# A minibinder at the surface of RidA

The target was the bacterial enamine deaminase RidA.

Target sequence: MNDSPSRRFLFPDGLAKVPGYTPVVEVRAGRTAYISGQVPTDEVGRLIGASDFEAQARQVFQNLERALRAADMDFSHVVKFGIYLTDMANLTAMRRVRDEFIGAAQPPASTLVQVAALGHPEWLFEVDAVAVAPLDAGA

Starting binder sequence: GEVVIIELADLPEDKEEDIELIVIKDKKGKLLAFFDFEEPGEVLGPISRKEALKIVEEYIVNNDNVIVKITIKKR

Folding the sequences together gives this model.
Amino acid sequence: MNDSPSRRFLFPDGLAKVPGYTPVVEVRAGRTAYISGQVPTDEVGRLIGASDFEAQARQVFQNLERALRAADMDFSHVVKFGIYLTDMANLTAMRRVRDEFIGAAQPPASTLVQVAALGHPEWLFEVDAVAVAPLDAGA
Amino acid sequence: GEVVIIELADLPEDKEEDIELIVIKDKKGKLLAFFDFEEPGEVLGPISRKEALKIVEEYIVNNDNVIVKITIKKR
Repeated sequence: MNDSPSRRFLFPDGLAKVPGYTPVVEVRAGRTAYISGQVPTDEVGRLIGASDFEAQARQVFQNLERALRAADMDFSHVVKFGIYLTDMANLTAMRRVRDEFIGAAQPPASTLVQVAALGHPEWLFEVDAVAVAPLDAGA
Repeated sequence: GEVVIIELADLPEDKEEDIELIVIKDKKGKLLAFFDFEEPGEVLGPISRKEALKIVEEYIVNNDNVIVKITIKKR
């Protein structure tokens, strides 16, 4: 128990090896943030990037970055993404934009789906997240 | 480079190996089939782009009203 890392990225034998996400992220300790789905709107709720998937995706990830910062976290603390597209044809563009924000960091666990609609018919993309940071020293 | 989305009829033969994604939908947007060459799963092993395109052609023959979108790398 006391020798194990508080967070482990697991690649079990018998599961597919796929770039872009980690099959299992185990968390044993830390402070946890549950981040509501971020949508492609600015701070007053206006859509950014109408009919422009990449612009919408960047706004979504920027909003997610702001949410992480409110918890004193960044993308390296994300352990799980929920990723929602209205059109799977945008998957490659989504991956490009995602990788601009998470970079070379160890990818989190992830669920990705195409949905019939999001909360507004013009939204093409939404992402929610769970993030975990270490507890303060001496905690 | 850049990535573009094209229809099957616009796919030149010399771009076949540049395919990253093939999506087959009905006219209502329902996902019917999907071939991912960028981050493929291991469940059935990777299918070649040539094999996937043969399957796409069968979808078109056997189904009216399908839409095929192909993502390729821009040169």

None of these binders was made or tested; all structures and binding effects are computed predictions.

## The binder's second strand and the loops

Introducing L to F at position 31 and E to D at position 42 of the binder was predicted to lower binding. Neither design settled into a reliable placement on the target, so no contacts could explain the difference. The starting design remained the parent sequence, the best so far and the basis for further edits.

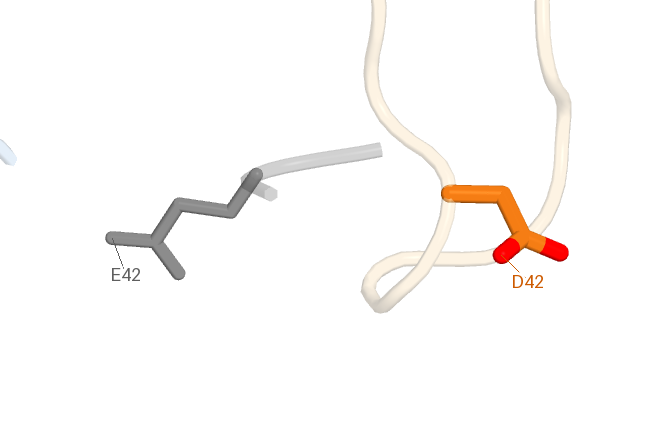
E to D at position 42, with the old binder overlaid on the new pose and no target residue near enough to draw; close-ups show old side chains gray, new ones orange and target residues blue. Only one of the repeated predictions is pictured each time, with dashes for its possible hydrogen bonds; the text goes by what most predictions agree on, which may be fewer bonds.

I'd call E to N at position 7, K to Y at 25 and E to Y at 39 a predicted winner, and all three were carried forward. A defined interface appeared. Binder Y25, on the second strand, lay against target D87 and Q114, hydrogen-bonding to both and to the M88 backbone. Binder loop residue Y39 packed against target P19, G20 and R95 and hydrogen-bonded to R98, while N7 made no lasting contact. Tyrosine pairs a broad ring with a hydroxyl, which plausibly suited these partly polar patches.

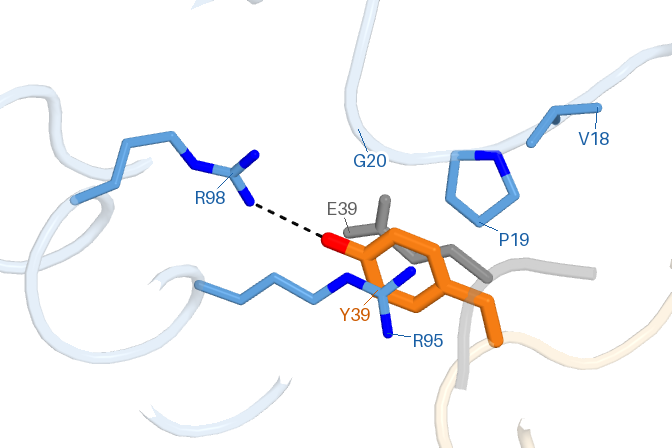
E to Y at position 39, with target V18, P19, G20, R95 and R98.

In the variant with E to K at position 2, G to E at 41 and E to Y at 42, modelled recognition was better, and it became the parent sequence. Binder Y42 rested on target V18, which the glutamate had only grazed. Loop positions 2 and 41 had no stable contact before or after. Covering the valine with a ring may have helped, though that edit was not isolated.

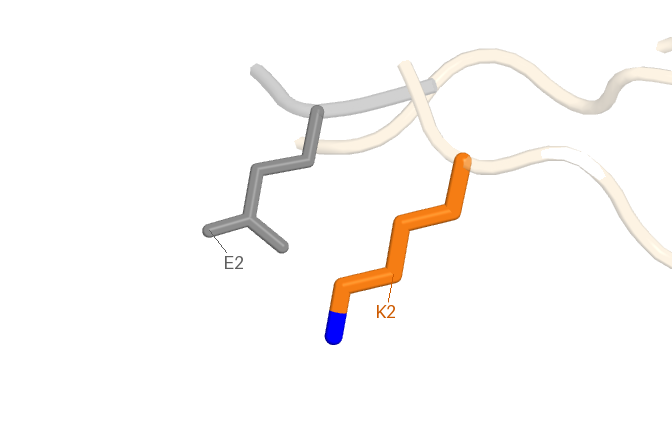
E to K at position 2, with the old binder overlaid on the new pose and no target residue in range.

Introducing E to M at position 20 and L to H at 21 reduced predicted binding, and both were dropped. On the second strand, binder E20 had formed a hydrogen bond to target T92 and a salt bridge to R96; uncharged methionine merely brushed T92. Binder L21 had packed against target A89, L91 and T92, whereas histidine kept A89 and hydrogen-bonded to T92. Binder E38 gained a bond to T92, and Y39 lost target G20. The new bonds apparently could not replace the charge pair and nonpolar packing.

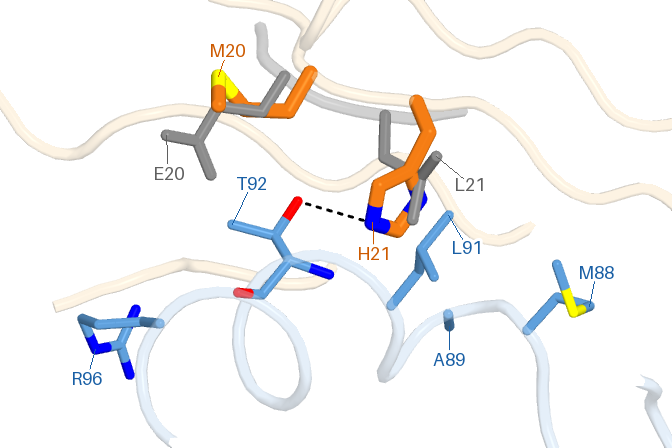
L to H at position 21 and E to M at 20, with target M88, A89, L91, T92 and R96.

I'd rate G to A at position 1, Y to F at 25 and Y to S at 39 a predicted loser, leaving the parent sequence in place. The variant had no dependable binding mode. Binder G1 had only skimmed target E54 and R96, so the tyrosines were likelier causes: phenylalanine lacked the hydroxyl for bonding near target D87, and serine lacked the ring that had covered P19 and G20.

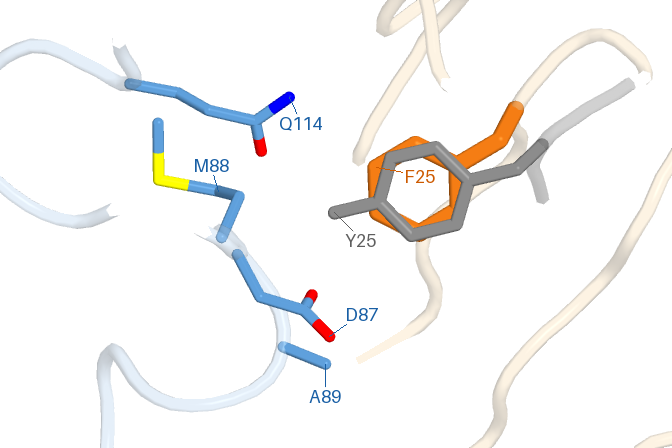
Y to F at position 25, with target D87, M88, A89 and Q114.

## The third strand and the periphery

In the variant with N to D at position 65, predicted recognition was essentially intact. Neither side chain in this binder loop engaged the target steadily, consistent with the new charge mattering little. The edit was not kept.

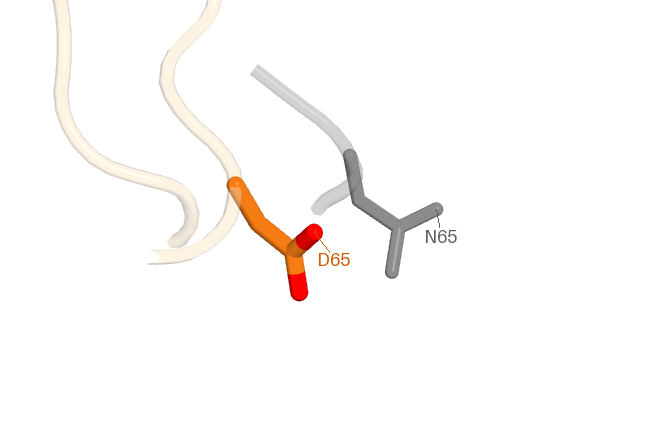
N to D at position 65, with no target residue close enough to show.

Introducing F to I at position 34 raised predicted binding, and the edit was retained. On the third strand, binder F34 had packed against target M88 and L91. Isoleucine kept only M88, but binder I5 now reached target A89. The smaller, branched side chain, well suited to a strand, may have let the surfaces fit together better.

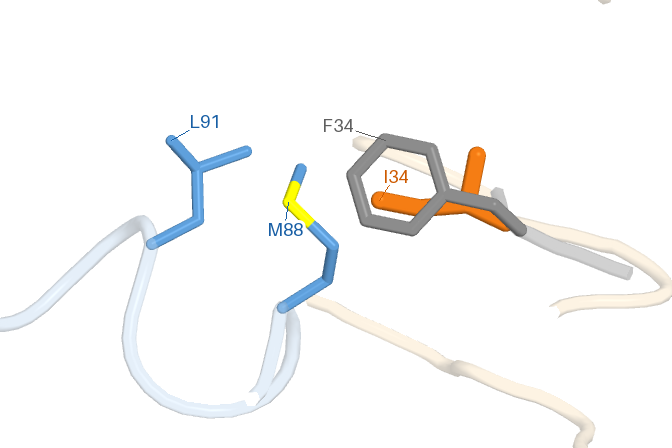
F to I at position 34, with target M88 and L91.

I'd count V to N at position 43 and V to E at 61 as a predicted winner, and both entered the parent sequence. Neither the loop position nor the helix position held a contact before or after. Elsewhere, binder E41 gained packing on target P19 while binder L21 lost T92, an exchange that did not clearly explain the result.

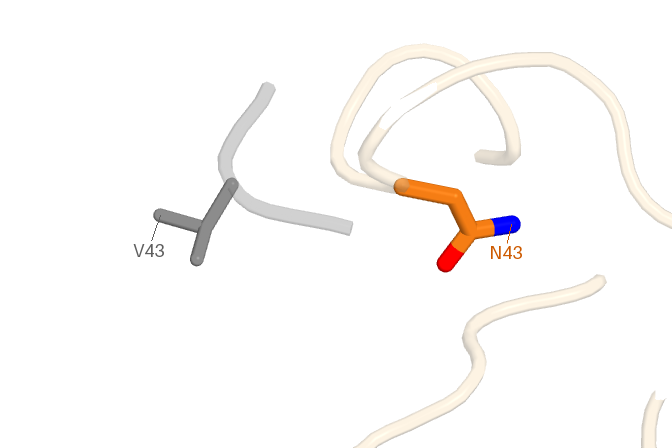
V to N at position 43, with the old binder overlaid on the new pose and no target residue nearby.

## Around target D87, P19 and R95

In the variant with Y to K at position 25, E to G at 41 and Y to E at 42, modelled recognition was much poorer, and these returns to the starting residues were discarded. Binder K25 formed a salt bridge with target D87 but gave up the tyrosine's bonds to Q114 and the M88 backbone. Binder E41 had packed on target V18 and P19, and Y42 had covered V18 and bonded to the P19 backbone; their replacements held neither residue. Other contacts shifted, with binder I5 and T71 losing target A89 and binder L31 gaining M88. The new charge pair seemed a poor substitute for these losses.

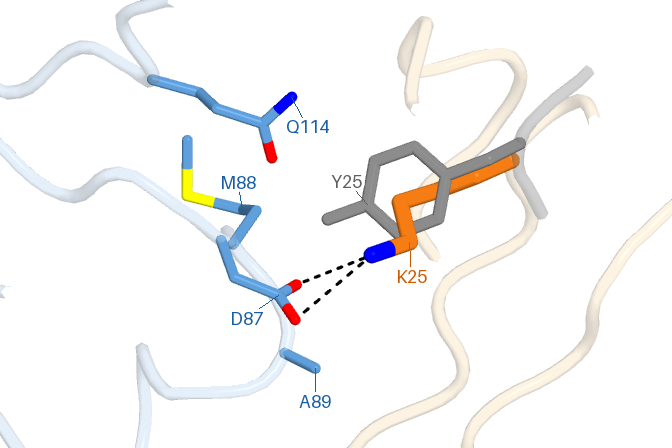
Y to K at position 25, with target D87, M88, A89 and Q114.

Introducing Y to V at position 25, E to Y at 38 and Y to I at 39 sharply lowered predicted binding, so the parent sequence stood. No reliable placement remained. Binder loop residue E38 had packed on target T92 and paired with R95, a salt bridge tyrosine could not form. Valine and isoleucine likewise could not supply the tyrosines' side-chain hydrogen bonds. Any of these losses could have contributed.

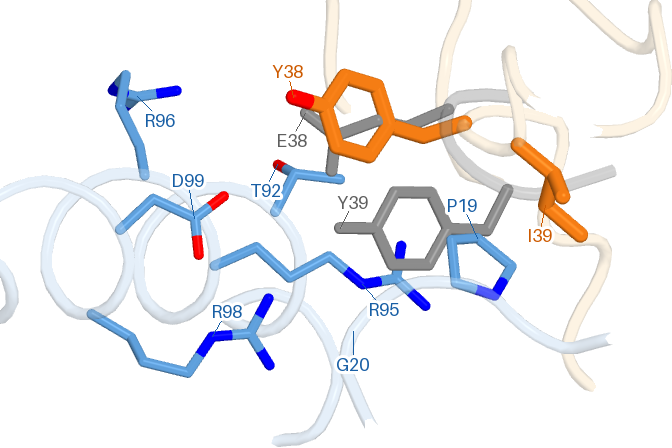
Y to I at position 39 and E to Y at 38, with target P19, G20, T92, R95, R96, R98 and D99.

## The binder's N-terminal end and the target's charged surface

I'd judge K to S at position 2 and L to Y at 8 a predicted winner, and both were carried forward. Binder S2, like the lysine, made only glancing contact with target E54, and loop position 8 stayed unengaged. The contacts did not account for the gain.

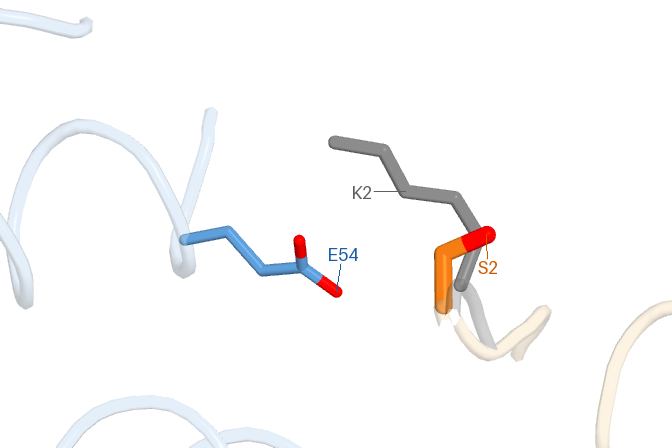
K to S at position 2, with target E54.

In the variant with E to A at position 20, Y to A at 25 and E to K at 38, predicted recognition was far poorer, and none was kept. The complex lost its defined arrangement. The alanines removed the groups that had bonded to target T92, R96, D87 and Q114. Binder K38 also put a positive charge where glutamate had paired with target R95, possibly adding repulsion.

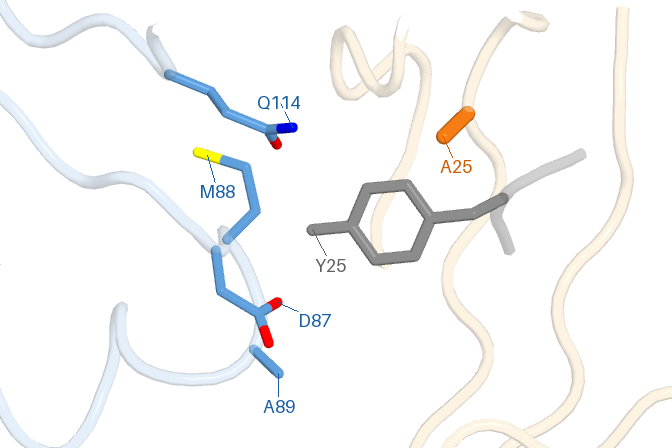
Y to A at position 25, with the variant overlaid on the earlier design's pose and target D87, M88, A89 and Q114 drawn.

Introducing A to K at position 9, N to K at 62 and N to D at 65 left predicted binding about the same. These binder loop and helix positions made no persistent target contact in either design, which may explain their tolerance of charge. The parent sequence was unchanged.

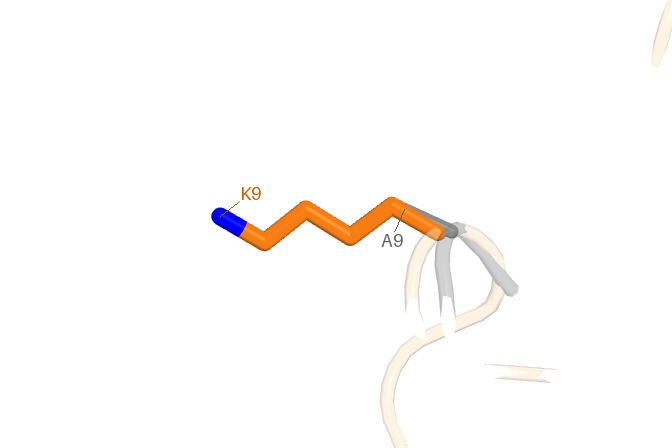
A to K at position 9, with no target residue within drawing range.

I'd call D to W at position 36, E to H at 38 and Y to F at 42 a predicted loser by a wide margin, and the set was dropped. The variant could not be placed with confidence. Binder D36, on the third strand, and E38 had both formed salt bridges with target R95, and neither replacement was acidic. Phenylalanine kept a ring but lacked the hydroxyl that had probably bonded to the target's P19 backbone.

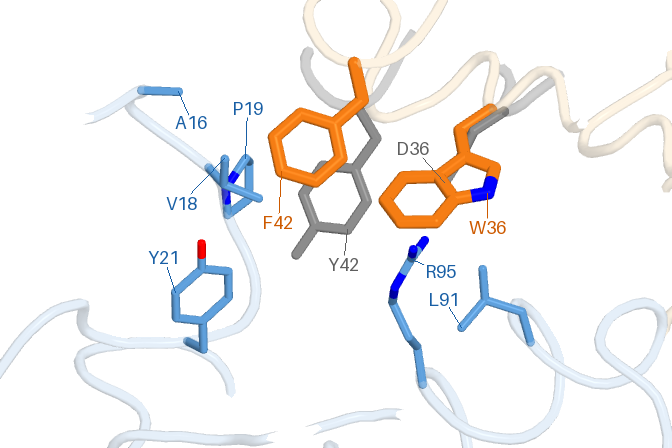
Y to F at position 42 and D to W at 36, with target A16, V18, P19, Y21, L91 and R95.

In the variant with K to R at position 15 and I to L at 60, modelled recognition was better, and it became the parent sequence. These conservative edits, in a binder loop and the helix, had no steady target contacts before or after, leaving the gain unexplained.

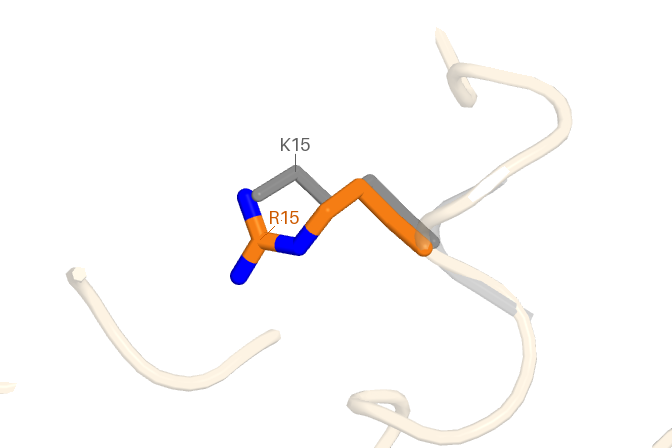
K to R at position 15, with no target residue near enough to appear.

Introducing S to E at position 2 lowered predicted binding, and serine was kept. In this parent sequence, binder S2 hydrogen-bonded to target E54 through both backbone and side chain. Glutamate lost those bonds and brought a like charge close to E54, probably causing repulsion. Binder E38 gained a salt bridge to target R96, but it and E20 each lost a contact with T92.

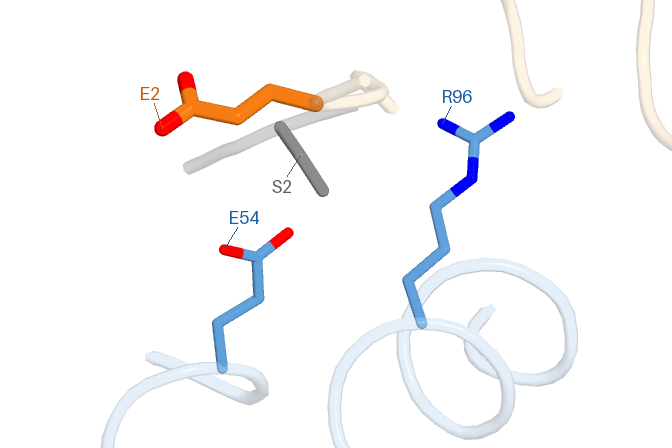
S to E at position 2, with target E54 and R96.

## The interface as a whole

The best design was the variant that added R15 and L60. It was predicted to bind far better than the start, with a confidently modelled interface.

Final binder sequence: GSVVIINYADLPEDREEDIELIVIYDKKGKLLAIFDFEYPEYNLGPISRKEALKIVEEYLENNDNVIVKITIKKR

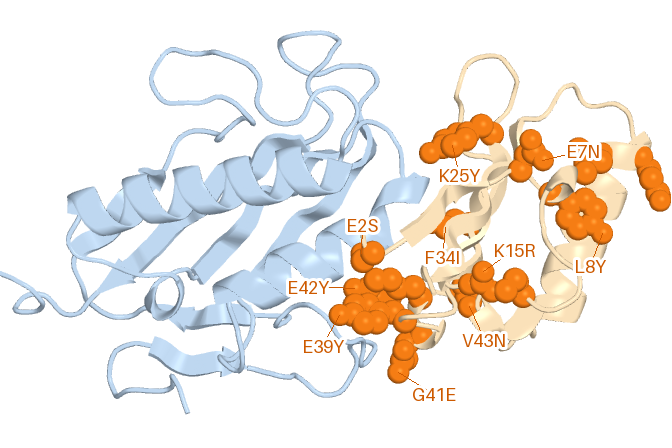
The final complex, with the target pale blue, the binder pale orange and side chains that differ from the start as orange spheres.

The predictions favored a nonpolar center ringed by polar contacts. Binder I5, L21, V23 and I34 covered the target patch of M88, A89 and L91, with isoleucine preferred to phenylalanine at 34. Alongside, binder K69 paired with target D87, and binder T71 bonded to the target's A89 backbone.

Binder tyrosines supplied both packing and hydrogen bonds: Y25 at target D87 and Q114, Y39 at P19, G20, R95 and R98, and Y42, supported by E41, along V18, P19 and Y21. Acidic binder residues matched the target's helical arginines, E20 at R96 and D36 and E38 at R95. Binder S2 offered a small, neutral partner for target E54.

The predictions disfavored glutamate at binder position 2, and variants that replaced the interface tyrosines or stripped the acids facing the arginines. Those replacements always came in groups, so their individual costs remained uncertain.